The target is a phage repressor protein from Capnocytophaga.

Target sequence: MQDTISIQITNRFFKALEEIIAKKEIRGIQTFCKLYEIDKRNLYKVKKEPDKFYLKPSWLHYLVKDFSVSATWLITGSGKIFTK

Starting minibinder sequence: MSKEEIEEKMQSVRNYMELAKFLLELAKAELKERKGGGEDEEEIERAIRIVREMIASLEEKLKALEEIKNS

Predicted structure:
Amino acid sequence: MQDTISIQITNRFFKALEEIIAKKEIRGIQTFCKLYEIDKRNLYKVKKEPDKFYLKPSWLHYLVKDFSVSATWLITGSGKIFTK
Amino acid sequence: MSKEEIEEKMQSVRNYMELAKFLLELAKAELKERKGGGEDEEEIERAIRIVREMIASLEEKLKALEEIKNS
Repeated sequence: MQDTISIQITNRFFKALEEIIAKKEIRGIQTFCKLYEIDKRNLYKVKKEPDKFYLKPSWLHYLVKDFSVSATWLITGSGKIFTK
Repeated sequence: MSKEEIEEKMQSVRNYMELAKFLLELAKAELKERKGGGEDEEEIERAIRIVREMIASLEEKLKALEEIKNS
């Protein structure tokens, strides 16, 4: 069972991913999964039940490194989602 | 709780500690980029404090689980 801070970080991961898709940097969640060889079923499990299933650190790394997502925002919820 | 269940929980805590340590390194890198830059620096420092507290809490939980396993 994950704690509250961990659940919040997981939810922010998906919010950032939705914003990346809305900006049309990628076409959708399946494109993200294919790009990084992620089993989409594992991603959807975490999205639906973030209190039971773990976000993988590599998924956060991809957003920060490749899509300029702010690690500070992921941790705190404050400030801008994107550093650029 | 069985020893297997305790070990599974311990592994879950280790996985979250790995995530927290990774986020700490990313926040430190972000701070280095903005050092001397003003108000964003304070929020990044708050993020670093939050993650350090998260790591300490997970370490405490791991110790507690280990004691239960060995009792």

All structures and binding outcomes described here are computed predictions rather than measurements.

## Round 1: E30Q

For the E30Q variant, predicted binding to the target deteriorates. E30, on the binder's first helix, hydrogen-bonds to target S70 and T72, including the T72 backbone. A charged carboxylate may accept these bonds better than glutamine's amide, although the variant cannot be placed reliably. The starting design remains the running best.

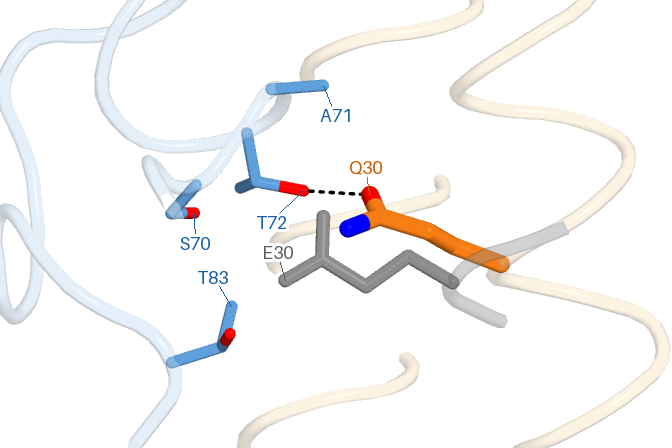
E30Q beside target S70, A71 and T72, with the old side chain gray, the new one orange and target residues blue. Dashes in these pictures mark polar contacts in a single prediction; the discussion ignores those that don't recur across predictions.

## Round 2: Y16L and E30K

Y16L and E30K leave the binder about as potent as the running best in predicted binding. On the first helix, L16 still touches target S6 and Y54 but lacks tyrosine's hydrogen bond to S6. K30 finds no stable partner, and binder I44 and A47 lose target T72. The contacts do not explain this tolerance, and neither change is kept.

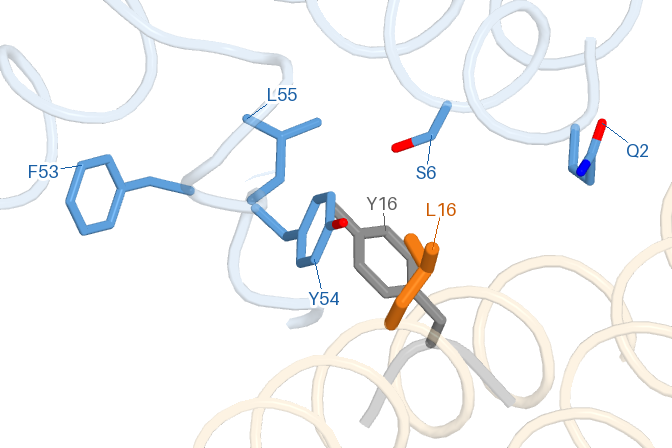
Y16L beside target S6 and Y54.

## Round 3: L26Y and R46K

With L26Y and R46K, the modelled interaction is essentially undisturbed. On the first helix, Y26 keeps target V64 and trades contact with A71 for a hydrogen bond to H61. On the second, K46 gives up arginine's contacts with target T76 and S78. Gain and loss may cancel, and the pair is set aside.

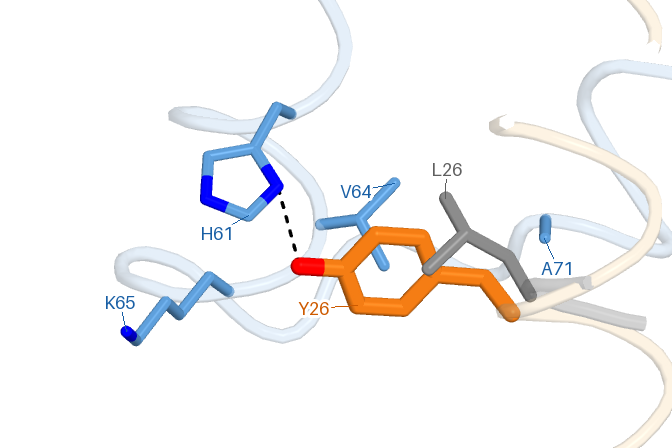
L26Y beside target H61, V64 and A71.

## Round 4: E30M

E30M weakens predicted binding and is dropped. The variant's placement is uncertain, but nonpolar methionine is presumably a poor partner for the hydroxyls of target S70 and T72, which glutamate engages.

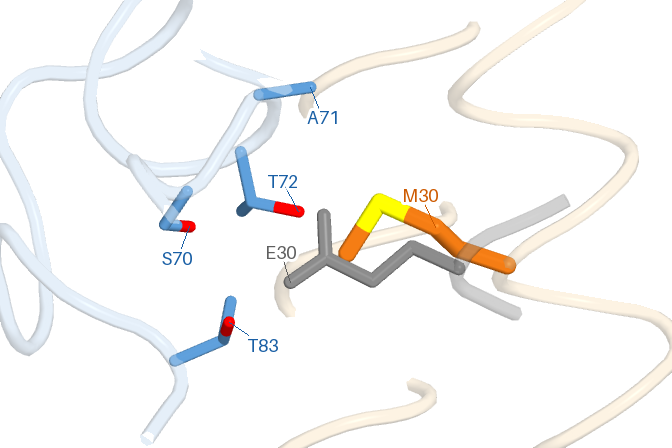
E30M beside target S70, A71 and T72.

## Round 5: L19W, L23I and I50M

Carrying L19W, L23I and I50M, the binder is expected to bind worse than the running best. The original residues cover a hydrophobic target patch: binder L19 meets P57 and L60, binder L23 meets I9, L60 and I75, and binder I50 meets I75. Bulky tryptophan or the other altered shapes may fit poorly, but no dependable complex emerges and no change is isolated. All are discarded.

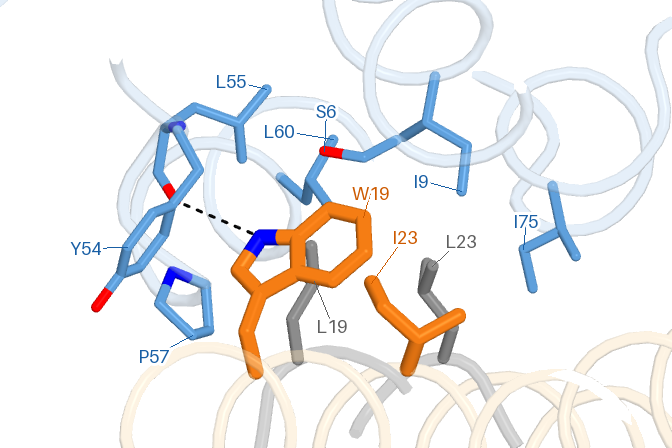
L19W and L23I beside target I9, P57, L60 and I75.

## Round 6: N15Y

Were the binder to take on N15Y, the predicted result would be improved binding. N15, on the first helix, has no lasting contact, whereas the longer tyrosine rests against target Y54 and hydrogen-bonds to the target L55 backbone. This added reach seems to outweigh binder L19 losing target L60. The variant becomes the running best.

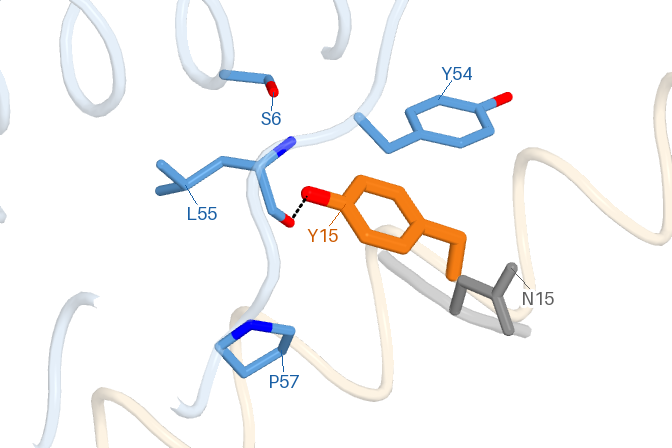
N15Y beside target Y54 and L55.

## Round 7: F22V, L26F and V51L

For the F22V, L26F and V51L variant, computed binding deteriorates sharply. The small V22 loses phenylalanine's contacts with target P57 and H61. Binder F26 keeps target V64 and adds H61, while binder L51 still meets target I75. Packing is also gained elsewhere, so the contacts do not readily explain so large a loss. None of the changes is retained.

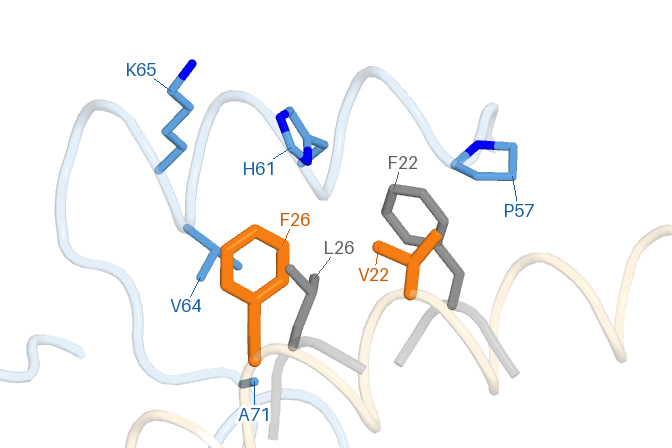
L26F and F22V beside target P57, H61 and V64.

## Round 8: L19H

L19H is predicted to render the binder far less potent than the running best, and is rejected. Histidine touches target L55 and L60 as well as leucine's partner P57, but binder S12 loses a hydrogen bond to target Y54. One possible cost is burying a polar ring that finds no hydrogen-bond partner on the target.

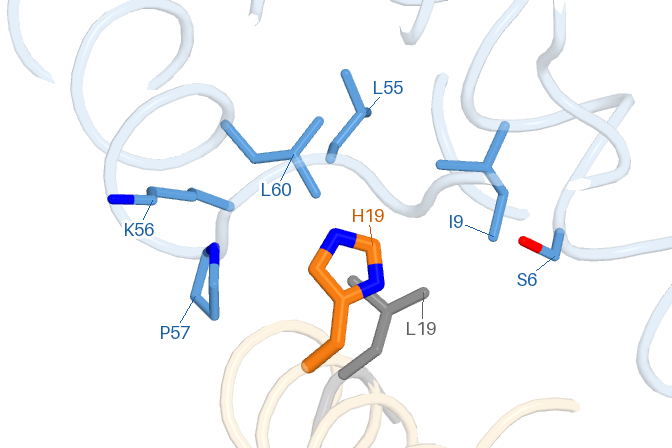
L19H beside target L55, P57 and L60.

## Round 9: L23A and I44R

Due to L23A and I44R, the modelled interaction is severely undermined. Alanine probably leaves a gap where binder L23 meets target L60 and I75, while arginine brings a long, charged chain to where binder I44 meets target T72. Either could be responsible, and the binding geometry is unresolved. Both are dropped.

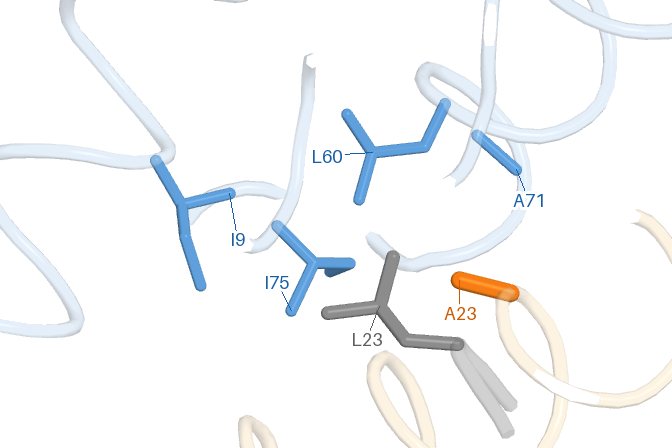
L23A beside target I9, L60, A71 and I75.

## Round 10: A27P and E30P

A27P and E30P greatly weaken predicted binding and are discarded. Binder A27 only grazes target A71 and I75, but E30 hydrogen-bonds to target S70, A71 and T72. The variant has no trustworthy placement, though two prolines would likely distort the first helix as well as remove those bonds.

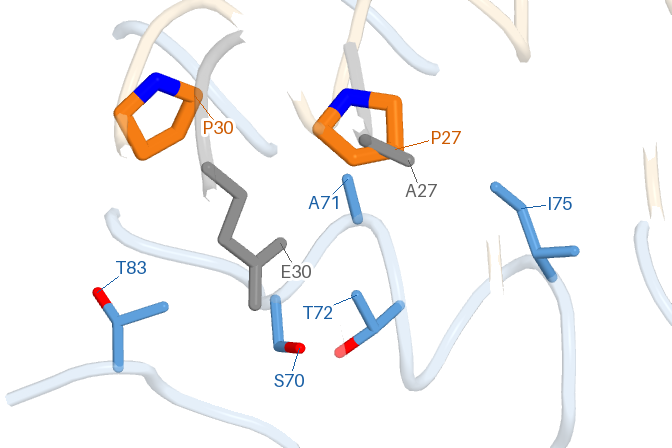
E30P and A27P beside target S70, A71, T72 and I75.

## Round 11: L19N and F22V

Carrying L19N and F22V, the binder is predicted to bind far better than the running best. Where leucine touches only target P57, N19 also lies against L55 and L60 and hydrogen-bonds to the L55 backbone. V22 keeps target P57 but not H61, while binder L23 gains target L74 and binder M54 gains target I9.

Histidine in round 8 reaches the same residues without the backbone bond, which suggests that a polar group here pays off when its geometry lets it bond. Neither change is tested alone, however, so the credit belongs to the pair. Both are carried forward.

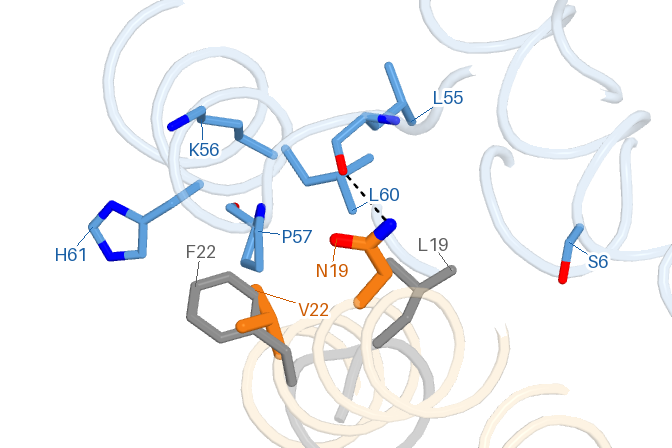
L19N and F22V beside target L55, P57, L60 and H61.

## Round 12: E53A

Were the binder to take on E53A, little change in binding would be expected. Neither side chain at this second-helix position steadily engages the target, which probably explains the indifference. E53 stays.

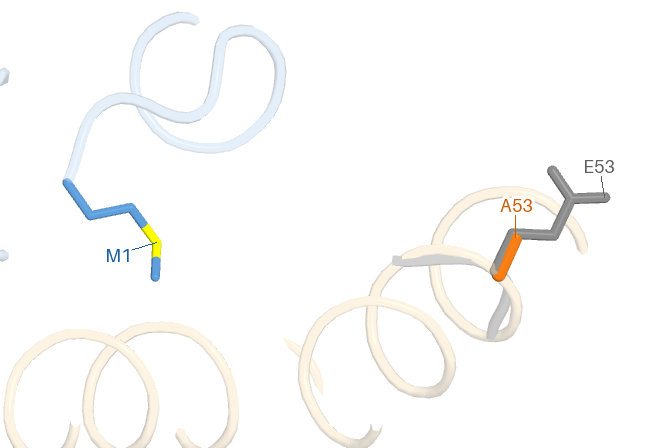
E53A shown with target M1.

## Round 13: Y16H, E30A and E43L

For the Y16H, E30A and E43L variant, predicted binding deteriorates steeply. In the running best, Y16 lies against target S6 and Y54, and E43 merely brushes target T72 and S78. Alanine cannot reproduce E30's side-chain hydrogen bonds, a plausible cost, but the changes come together and the variant's placement is uncertain. The running best stands.

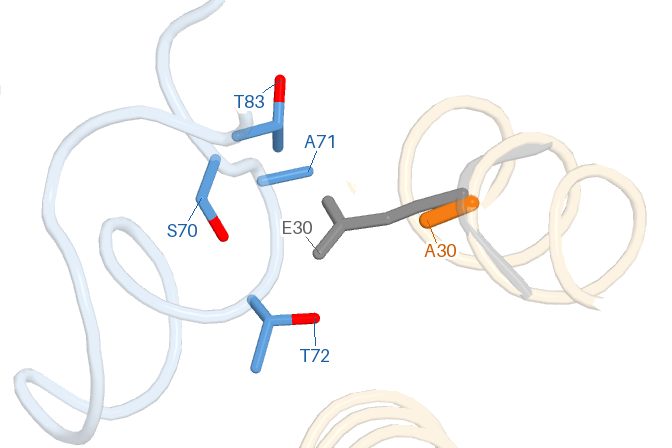
E30A beside target S70, A71 and T72, with the variant laid onto the earlier design's pose.

## Round 14: Y16R, E18A and L26F

Y16R, E18A and L26F are predicted to render the binder more potent than the running best. R16 gives up target S6, keeps Y54 and forms a salt bridge with D3. A18 settles against target P57, which glutamate only skims, and F26 meets target H61 and V64 as leucine does. Elsewhere, binder E43 engages target T76 and S78, while binder Y15 leaves target Y54. Charge pairing and closer packing may both contribute, and all three first-helix changes are kept.

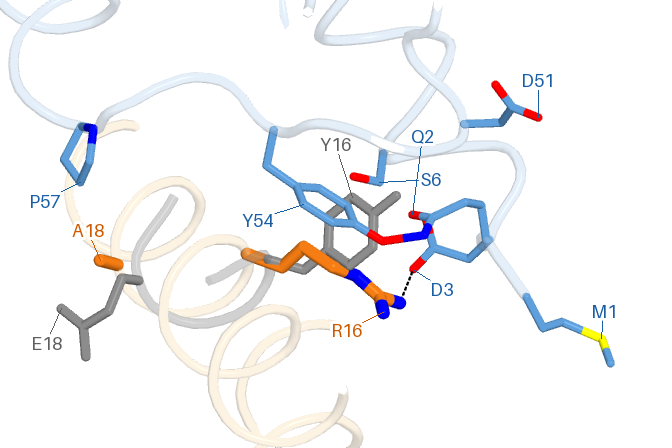
Y16R and E18A beside target D3, S6, Y54 and P57.

## Round 15: A27K and M54K

Due to A27K and M54K, the computed interaction is badly undermined. Binder A27 sits near target A71 and I75, and M54, on the second helix, covers target I5 and I9. No reliable arrangement is found, but both lysines would presumably bring charge against nonpolar surface. Neither is adopted.

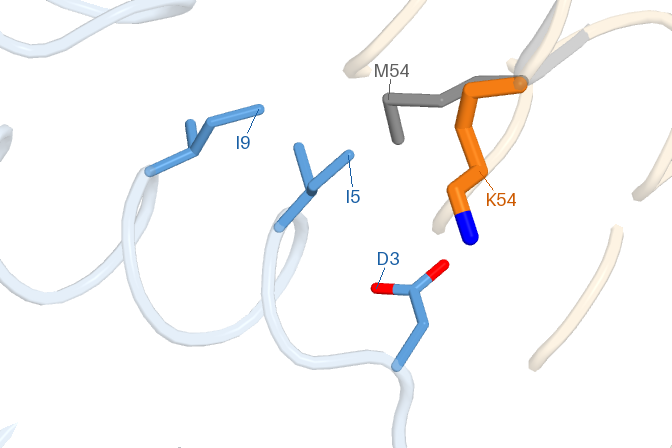
M54K beside target D3, I5 and I9, with the variant laid onto the earlier design's pose.

## Round 16: A18G, E43A and R52E

A18G, E43A and R52E have little effect on predicted binding and are not kept. G18 nearly loses target P57, A43 forfeits hydrogen bonds to target T76 and S78, and position 52 has no stable contact either way. New packing of binder V22 with target L60 and H61, and of binder F26 with target K65, may compensate.

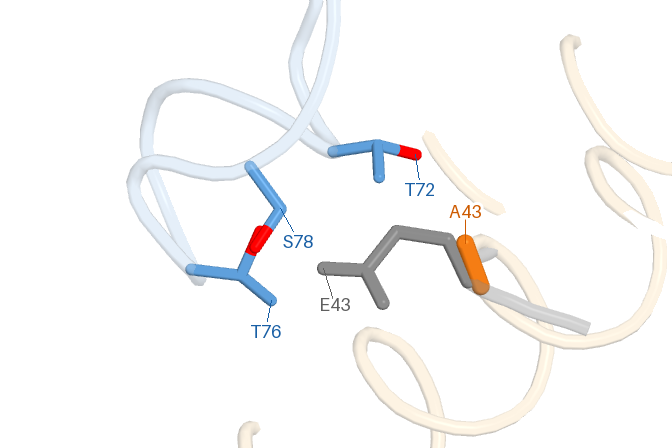
E43A beside target T72, T76 and S78.

## Round 17: E43N

Carrying E43N, the binder is expected to bind like the running best. Asparagine preserves a hydrogen bond to target T76 and reaches the S78 backbone, while binder R46 gains a bond to target S78. One polar network apparently substitutes for another, and E43 stays.

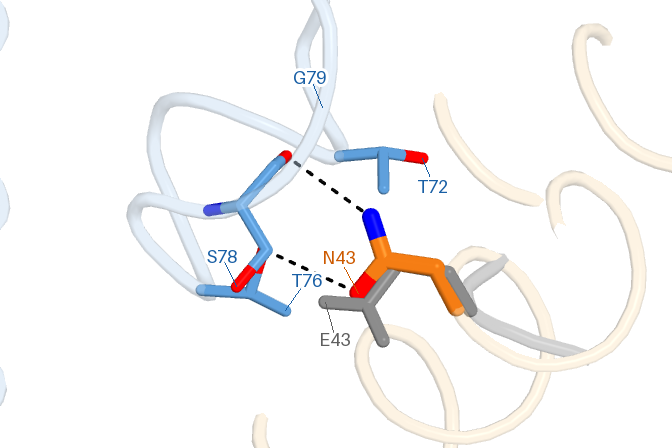
E43N beside target T72, T76 and S78.

## The final design and the target's preferences

The best design overall comes from round 14. It carries N15Y, Y16R, E18A, L19N, F22V and L26F, and is predicted to bind far better than the start, with a confidently modelled interface.

Final sequence: MSKEEIEEKMQSVRYRMANAKVLLEFAKAELKERKGGGEDEEEIERAIRIVREMIASLEEKLKALEEIKNS

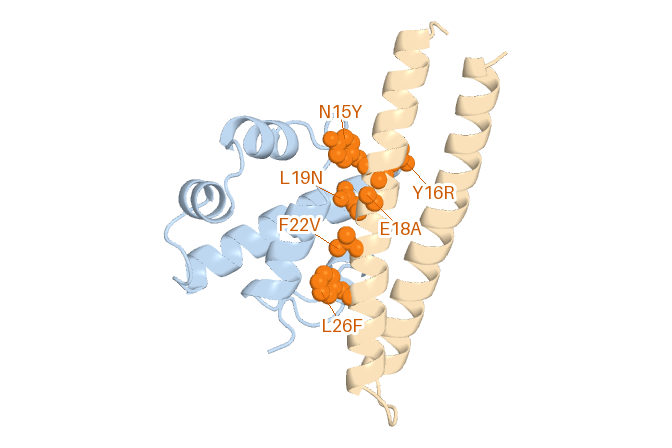
The final complex, with the target pale blue, the binder pale orange and side chains that differ from the start as orange spheres.

The predictions favor a hydrophobic centre flanked by polar anchors. Binder L23 lies among target I9, L60, A71, L74 and I75, and F26 covers target H61 and V64. From the second helix, A47, I50 and V51 surround target I75, while M54 covers target I5 and I9.

On one flank, they favor tyrosine at binder position 15, which ends up hydrogen-bonded to target K56. Arginine at 16 opposite target D3, asparagine at 19 against the target L55 backbone, and small nonpolar residues at 18 and 22 beside target P57 are also favored, though only as parts of combined changes. On the other flank, glutamate at 30 suits target S70 through T72: every variant replacing it fares worse, except E30K paired with Y16L. Binder positions 43, 52 and 53 appear tolerant.

The predictions disfavor histidine at 19 and, on the evidence of combined changes, tryptophan at 19, shrinking L23, prolines in the first helix, and lysines facing the hydrophobic patch.